Scientist: The surface this binder covers is an acidic loop, a hydrophobic patch on neighboring strands, and further loops beside a short helix. It belongs to the ferredoxin component of a naphthalene 1,2-dioxygenase/salicylate 5-hydroxylase system from the PVC group.

The target is: MPWIKAAKSQDVPVGTGKLVIVDDYLIALFNVDGVFYAIDDACPHQGAPLSDGRVEGCVAICPWHGAEFDVTTGKLLGGPGVRDVQAYAVKTKEDDVLIEVP

The starting minibinder, 82 residues long, is: MKLTKEEAIEIVKERHEELDIELEEIKEIYKDENGNYIVIAVLAKGRKSGKIFYIAYVIDENGIPRSSYSDNEEEVKKYVKR

The two are predicted to dock like this:
Amino acid sequence: MPWIKAAKSQDVPVGTGKLVIVDDYLIALFNVDGVFYAIDDACPHQGAPLSDGRVEGCVAICPWHGAEFDVTTGKLLGGPGVRDVQAYAVKTKEDDVLIEVP
Amino acid sequence: MKLTKEEAIEIVKERHEELDIELEEIKEIYKDENGNYIVIAVLAKGRKSGKIFYIAYVIDENGIPRSSYSDNEEEVKKYVKR
């Protein structure tokens, strides 16, 4: 599966998320203490952007209704939700953040 | 201070600038029965499949936007309709 440049590391400050569009995927890219994680951006509940929500540790919290997802696995942890989201492998190469998509 | 249609469009443009995504086609813009502006737009096209992603904004009378995504235009409209 290809590795695609999704962002510059400087564009995603620590403790924040950013929507990146990679091929056919809307992905929330999170910076958790200098480590990047990627999951689907659209919350399965009503399509709300997980990248706009809070991130507490490795937990992304949907801004609309508070569904909680583990950013490392994509698993639904709590709150109103219908299913897990896809998690994507991420690596950095110098200042580039690369995401592996199918 | 009540929002105008032009102010609602400007709020959407500012949001897309923050996302670093060009605001493409606005499909629909109207005021709902609660006084919110609803803006339906094309967010992006999938690079491989050409799939179209839609974004729906709900902008309240204070100019505070919230958004929702879908690859289905009717689904995204449903997310913001009440």
């Amino acid at each position: 599966m290809p590795w695609i440049k999704a962002a510059k590391s400087q564009d995603v400050p620590v403790g924040t998320g950013k929507l990146v569009i990679v091929d056919d995927y809307l992905i929330a890219l999170f910076n958790v203490d200098g480590v990047f994680y990627a999951i689907d951006d659209a919350c399965p509940h009503q399509g709300a952007p997980l990248s706009d929500g809070r991130v507490e540790g490795c937990v992304a919290i949907c801004p609309w209704h508070g569904a909680e997802f583990d950013v490392t696995t994509g698993k639904l942890l709590g709150g109103p939700g219908v299913r897990d989201v896809q998690a994507y492998a991420v690596k950095t190469k110098e200042d580039d953040v690369l995401i592996e998509v199918p | 201070m009540k929002l105008t249609k032009e102010e609602a469009i400007e709020i959407v443009k500012e949001r897309h600038e923050e996302l670093d995504i060009e605001l493409e086609e606005i499909k629909e813009i109207y005021k709902d029965e609660n006084g919110n502006y609803i803006v339906i737009a094309v967010l992006a096209k999938g690079r491989k499949s050409g799939k179209i992603f839609y974004i729906a904004y709900v902008i309240d009378e204070n100019g505070i936007p919230r958004s929702s995504y879908s690859d289905n235009e009717e689904e995204v409209k449903k997310y913001v309709k009440r």

How do they meet?

Colleague: Every structure and binding effect we discuss is a computational prediction, with nothing measured. The binder's loop from Arg47 to Ser49 meets target Asp23 and Asp24, and its fourth strand runs past target Gly47 and Trp64. Each step is compared with the working design, the best so far.

Scientist: I'm thinking about L19D with R66Y. Worth it?

Colleague: Probably not; binding is predicted to fall. Binder Leu19 rests against the target's own Leu19, whereas aspartate only grazes it and Lys18. Tyrosine at 66 touches target Trp64, as arginine does. Binder Asp20 gains a salt bridge to target Lys18, apparently too little compensation. We keep the starting design.

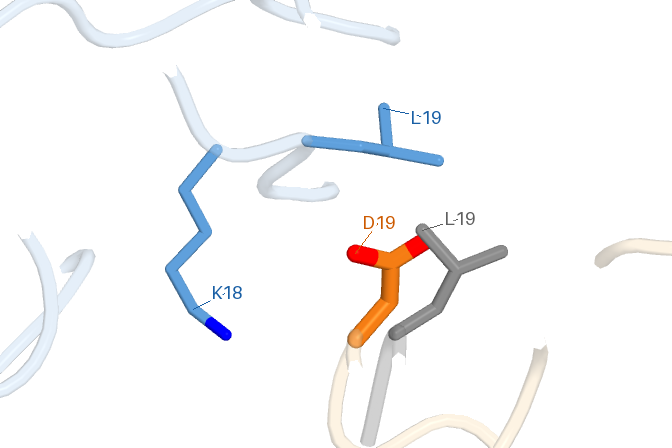
L19D beside target Lys18 and Leu19, with the old side chain gray, the new one orange and target residues blue. Here and below, any dashes link polar atoms that lie close in one sampled model; the text counts only contacts that most of the models share.

Scientist: Do K48S, S67R and R82Q leave affinity intact?

Colleague: Predicted affinity actually increases. Binder Ser67 hardly reaches the target, but arginine lies against its Pro49 and forms a salt bridge with Asp52. Binder Ser48 adds hydrogen bonds to target Asp23, Gln82 brushes target Gln46, and the contact between the two Leu19 residues lapses. The new polar pairings plausibly help, though the credit can't be divided. All three replacements enter the working design.

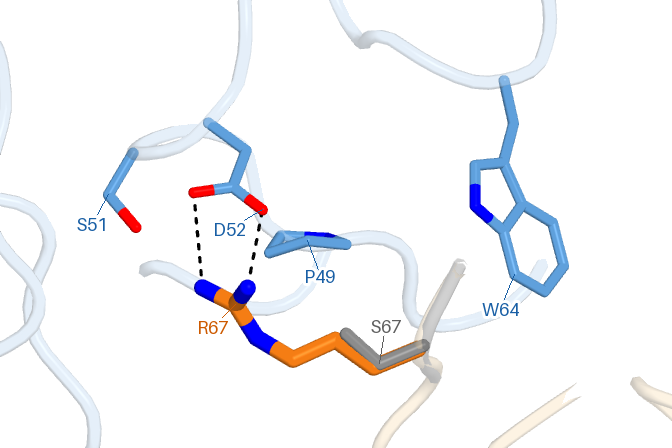
S67R with target Pro49, Ser51, Asp52 and Trp64.

Scientist: Imagine a version differing from that only by R66Q and Y69L. How would it compare?

Colleague: Its predicted affinity is far lower, so we leave it. Binder Tyr69 lies among target Leu19, Leu26, Asp41, Ala42 and Pro49, hydrogen bonding to Asp41. Leucine keeps the backbone bond to target Gly47 but loses Leu19, Ala42 and the Asp41 bond. Binder Gln66 still touches target Trp64, while Arg15 loses its salt bridge to target Asp52. I suspect the missing ring and hydroxyl matter.

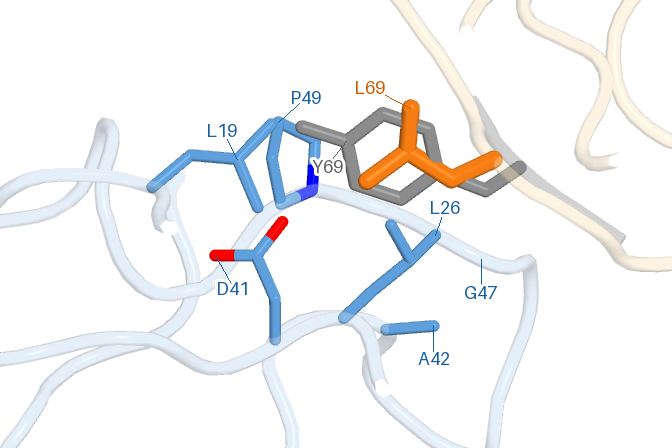
Y69L with target Leu19, Leu26, Asp41, Ala42, Gly47 and Pro49.

Scientist: Rate F53H with R67H: helps, hurts, or neutral?

Colleague: It hurts predicted binding, and neither is kept. Histidine at 67 still meets target Pro49 but, shorter and mostly uncharged, loses the salt bridge to Asp52. At 53, histidine keeps touching target Leu26 and trades phenylalanine's packing with Asp24 for a hydrogen bond to its backbone. Binder residues 47 and 48 also lose their bonds to that aspartate.

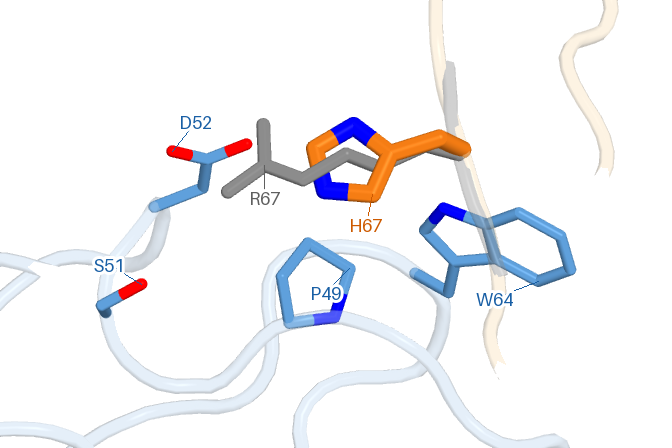
R67H with target Pro49, Ser51, Asp52 and Trp64.

Scientist: Evaluate F53Y with Y79R: better binder, worse, or equivalent?

Colleague: A much worse binder, by prediction, so the working design stands. Binder Tyr53 keeps the contact with target Leu26 and now hydrogen bonds to the backbone of Asp24. Arginine at 79 lies against target Gln46 and Gly47, just as tyrosine does. These contacts don't explain so large a drop.

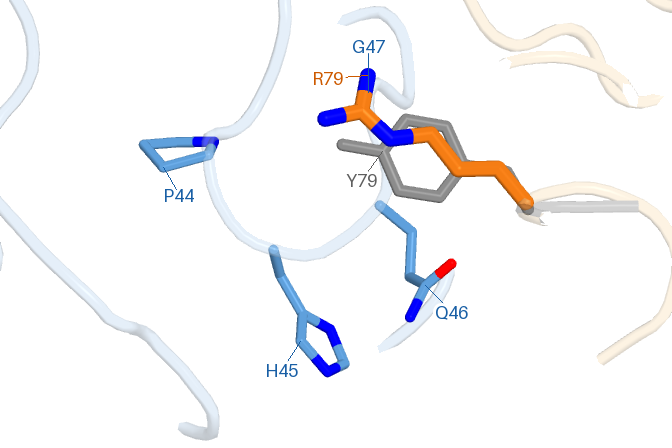
Y79R with target Pro44, His45, Gln46 and Gly47.

Scientist: Would S49N with Y79F be a stronger or weaker candidate?

Colleague: Weaker in the prediction, and we pass on it. Binder Ser49 bonds to target Asp24 through both backbone and side chain, while the larger asparagine only skims it. Binder Arg47 also loses backbone bonds to target Asp23 and Asp24. Phenylalanine at 79 preserves the contacts with target Gln46 and Gly47, so the disturbed loop is the likelier cause.

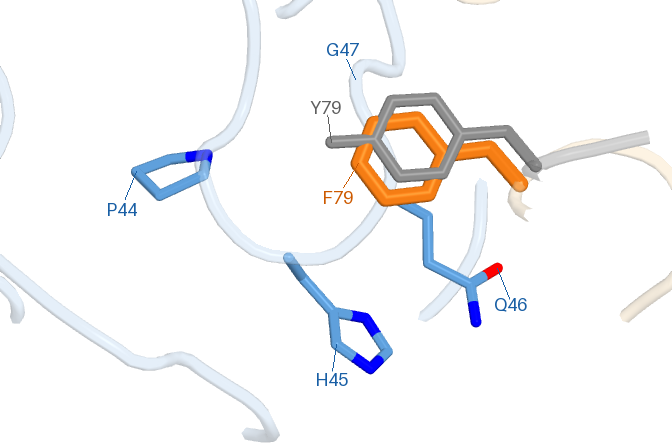
Y79F with target Pro44, His45, Gln46 and Gly47.

Scientist: Is R66L with Y79K worth it?

Colleague: Probably not; binding is expected to fall sharply. Binder Leu66 scarcely reaches target Trp64, which arginine lies against. Lysine at 79 holds target Gln46 but lets go of Gly47, and binder Tyr69 loses its backbone bond to that glycine. Binder Glu18 gains a hydrogen bond to target Lys18, seemingly not enough. Both replacements are dropped.

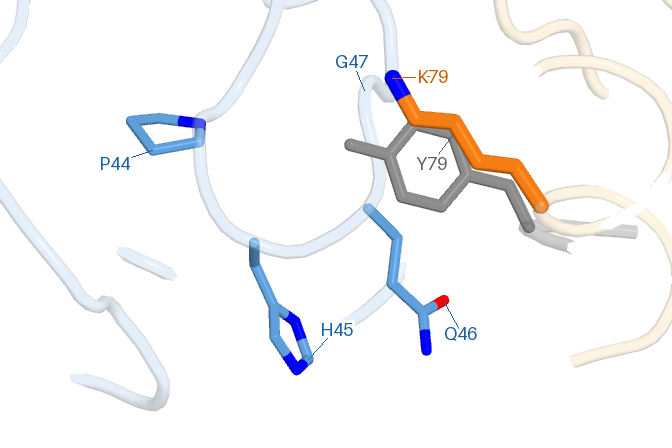
Y79K with target Pro44, His45, Gln46 and Gly47.

Scientist: Does affinity stay intact with D20E, L43M and Y79S?

Colleague: No, computed affinity drops steeply, and none is kept. Binder position 20 loses its faint touch on target Lys18. Methionine at 43 keeps target Leu26 but misses Ile21, where leucine reaches both. The small serine at 79 meets target Trp64 instead of Gln46 and Gly47. Binder Arg47 loses backbone bonds too, so the cost may be spread widely.

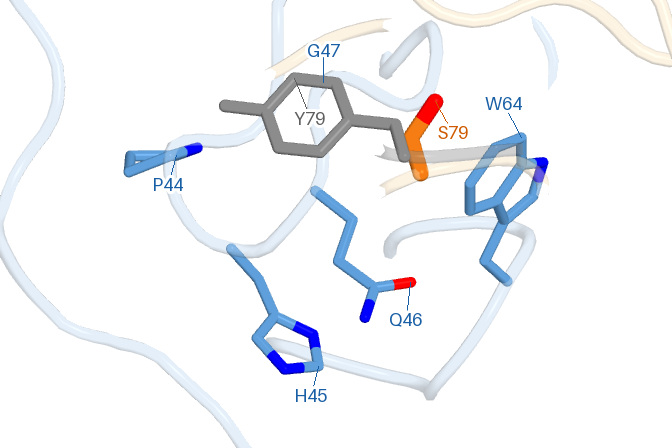
Y79S with target Pro44, His45, Gln46, Gly47 and Trp64.

Scientist: Picture the working design with just L43Y and Y79D. How does it compare?

Colleague: Far lower predicted affinity, so we discard it. The complex has no reliable modelled arrangement, leaving no new contacts to read. Tyrosine might crowd target Ile21 and Leu26, and aspartate might be a poor substitute for a ring against target Gln46 and Gly47, but both ideas are conjecture.

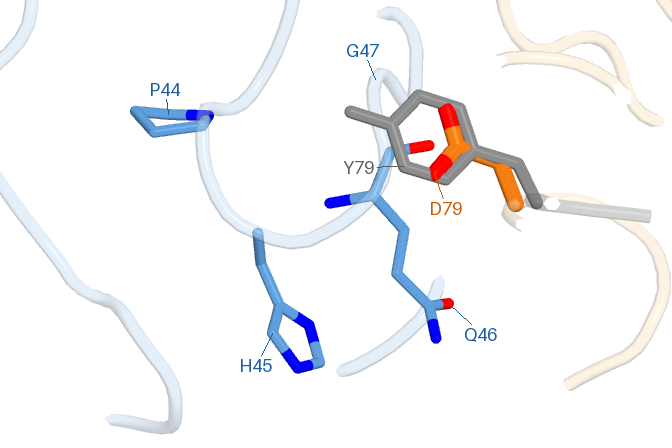
Y79D with target Pro44, His45, Gln46 and Gly47.

Scientist: How do you rate R47K, Y69V and Q82Y?

Colleague: Together they hurt modelled binding and are set aside. Binder Lys47 reproduces arginine's contacts with target Asp23 and Asp24, and position 82 gives up only a glancing touch on target Gln46. Valine at 69 retains target Leu26, Ala42 and the Gly47 backbone bond, but loses Leu19, Asp41 and Pro49. That again suggests the site favors tyrosine's reach.

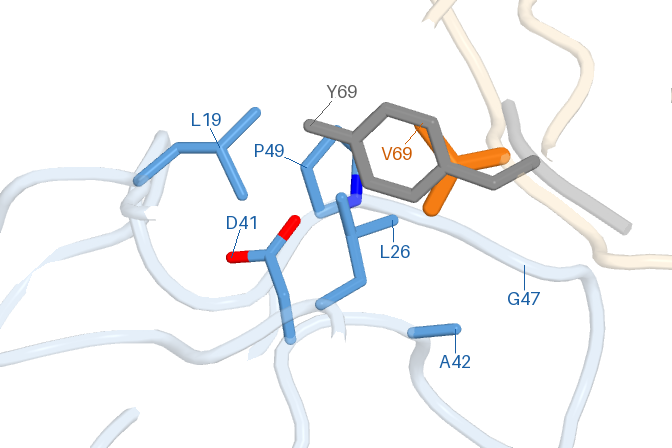
Y69V with target Leu19, Leu26, Asp41, Ala42, Gly47 and Pro49.

Scientist: Better, worse or equivalent with R15N, F53H and Y79I?

Colleague: Much worse, the prediction says, so nothing carries forward. Asparagine at 15, short and neutral, loses arginine's salt bridge to target Asp52. Isoleucine at 79 leaves target Gln46 and Gly47 for Trp64. Binder His53 keeps its neighbors and adds a bond to the backbone of target Asp24, but binder residues 47 and 48 shed backbone bonds to the acidic loop.

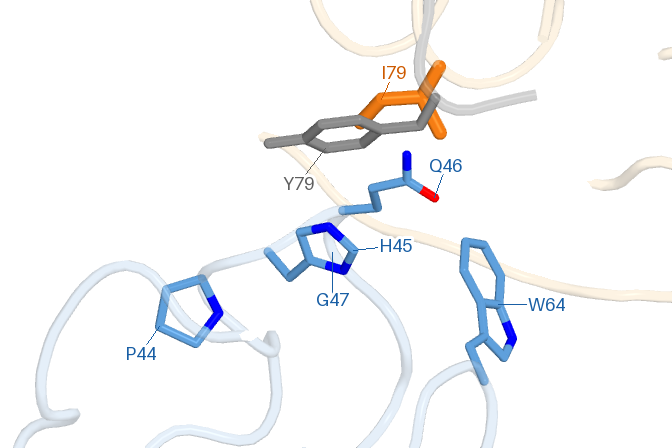
Y79I with target Pro44, His45, Gln46, Gly47 and Trp64.

Scientist: Would S68V with Q82R make a stronger or weaker candidate?

Colleague: Far weaker, it seems from the prediction, and we keep neither. Binder Ser68 hydrogen bonds to the backbone of target Gln46 while touching Trp64. Valine touches Trp64 and Gly47 but has no hydroxyl for that bond. Arginine at 82 makes no lasting contact and simply restores the starting residue, so I suspect the valine.

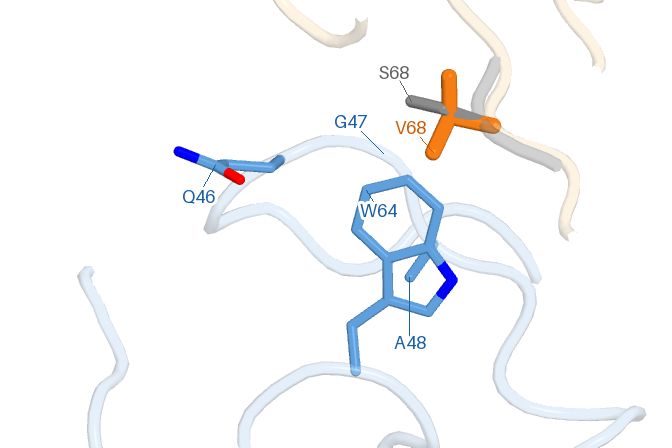
S68V with target Gln46, Gly47, Ala48 and Trp64.

Scientist: What about L43A with Y69G? Worth it?

Colleague: Probably not; a large loss of binding is predicted, and the working design stays. The binder can't be placed on the target with any confidence. Both replacements strip away side chains that cover target Leu26 and its surroundings, presumably hollowing out the interface. Glycine may also loosen the binder's strand.

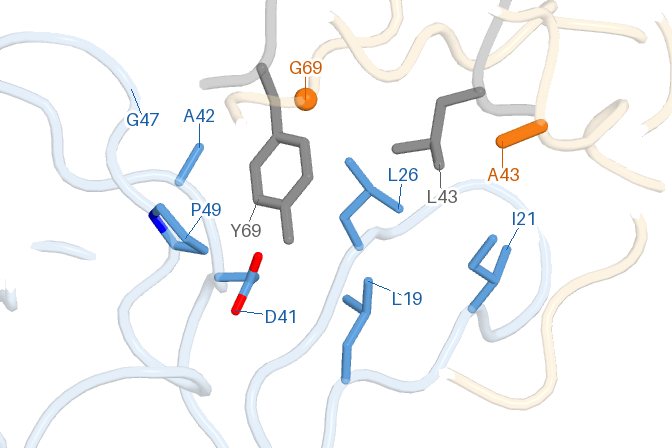
Y69G and L43A with target Leu19, Ile21, Leu26, Asp41, Ala42, Gly47 and Pro49.

Scientist: Do R47F and F53I leave affinity intact?

Colleague: Affinity is actually predicted to rise, and both join the working design. Binder Ile53 covers target Asp24 and Leu26 as phenylalanine does, and its branched shape may suit the strand. Binder Phe47 has only a backbone hydrogen bond to target Asp23, without arginine's bond to Asp24. Binder Lys51 now leans on target Asp24, while Ser48 lets go of target Asp23 and Ala44 of target Ile21. The contacts don't readily explain the gain.

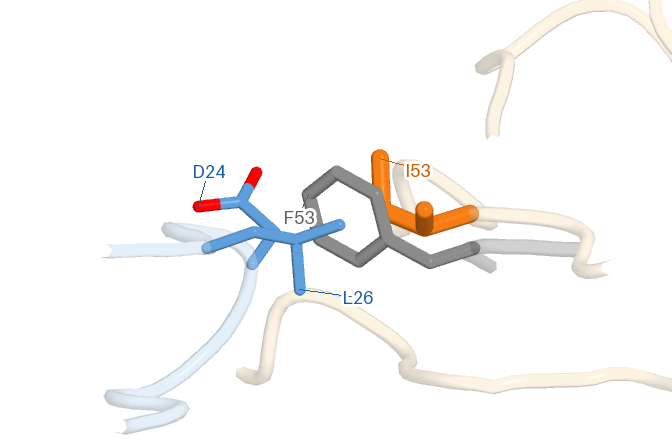
F53I with target Asp24 and Leu26.

Scientist: Imagine that version with I53K and Y79E. How would it compare?

Colleague: Far lower in computed affinity, so both are rejected. Lysine at 53 loses isoleucine's hold on target Asp24 and Leu26, and glutamate at 79 merely grazes target Gln46. Binder Leu43 also comes away from target Ile21 and Leu26. Charged side chains seem ill suited to replacing this packing, though the two effects can't be separated.

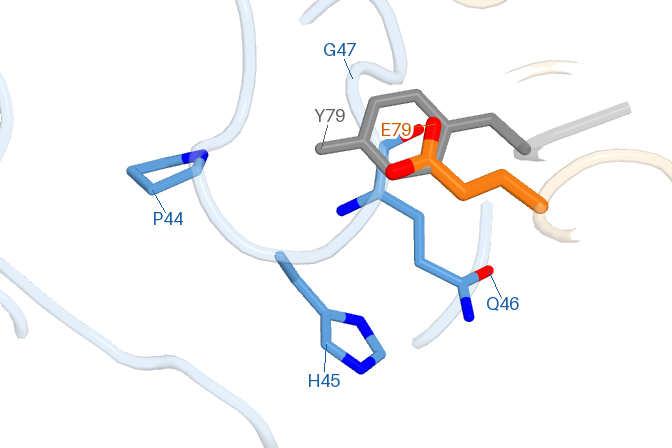
Y79E with target Pro44, His45, Gln46 and Gly47.

Scientist: Do R15M, A44F and R67A help, hurt, or do neither?

Colleague: They hurt predicted binding badly and aren't kept. No trustworthy docked structure emerges. Binder Arg15 and Arg67 both pair with target Asp52, which neither methionine nor alanine can do. Phenylalanine also adds bulk where binder Ala44 sits just within reach of target Ile21 and Asp23. Lost charge or crowding could be responsible.

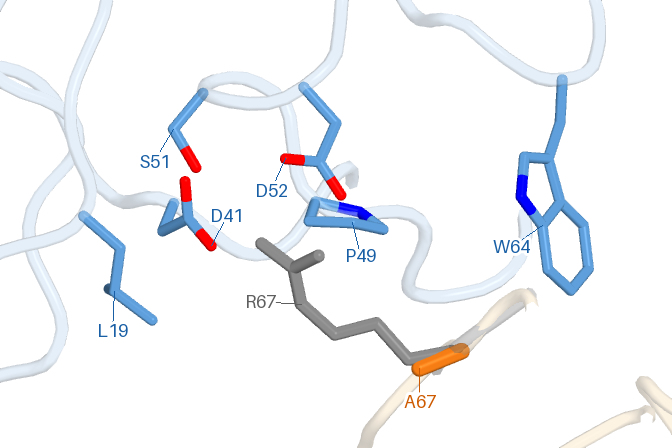
R67A with target Leu19, Asp41, Pro49, Ser51, Asp52 and Trp64.

Scientist: Which design comes out best overall?

Colleague: The one carrying R47F, K48S, F53I, S67R and R82Q. It is predicted to bind far better than the start, with a confidently modelled interface.

Its sequence is: MKLTKEEAIEIVKERHEELDIELEEIKEIYKDENGNYIVIAVLAKGFSSGKIIYIAYVIDENGIPRRSYSDNEEEVKKYVKQ

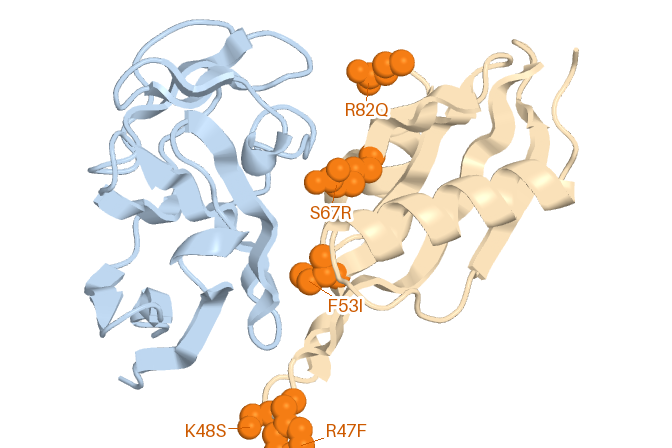
The final complex, with the target pale blue, the binder pale orange and side chains that differ from the start as orange spheres.

Scientist: So what does this target want from a binder?

Colleague: Every step combines replacements, so individual preferences are inferences. The predictions favor a fourth strand with Tyr69 spanning target Leu26, Ala42 and Pro49 while bonding to Asp41 and Gly47, Ser68 offering a hydroxyl to the backbone of target Gln46, and Arg66 against target Trp64. They favor arginines at binder positions 15 and 67 for target Asp52, and tyrosine at 79 against target Gln46 and Gly47.

The target's hydrophobic patch of Leu19, Ile21 and Leu26 seems to suit the binder's aliphatic Ile21, Leu43 and Ile53. Its acidic loop takes hydrogen bonds from binder Ser49 and the backbone at 47, where a positive charge appears unnecessary.

The predictions argue against shrinking binder Tyr69, removing the serine hydroxyls at 49 and 68, giving up the salt bridges to target Asp52, or putting polar side chains at 53. Every variant that replaces binder Tyr79 is also predicted to bind worse, with the mildest loss in the one that keeps an aromatic ring.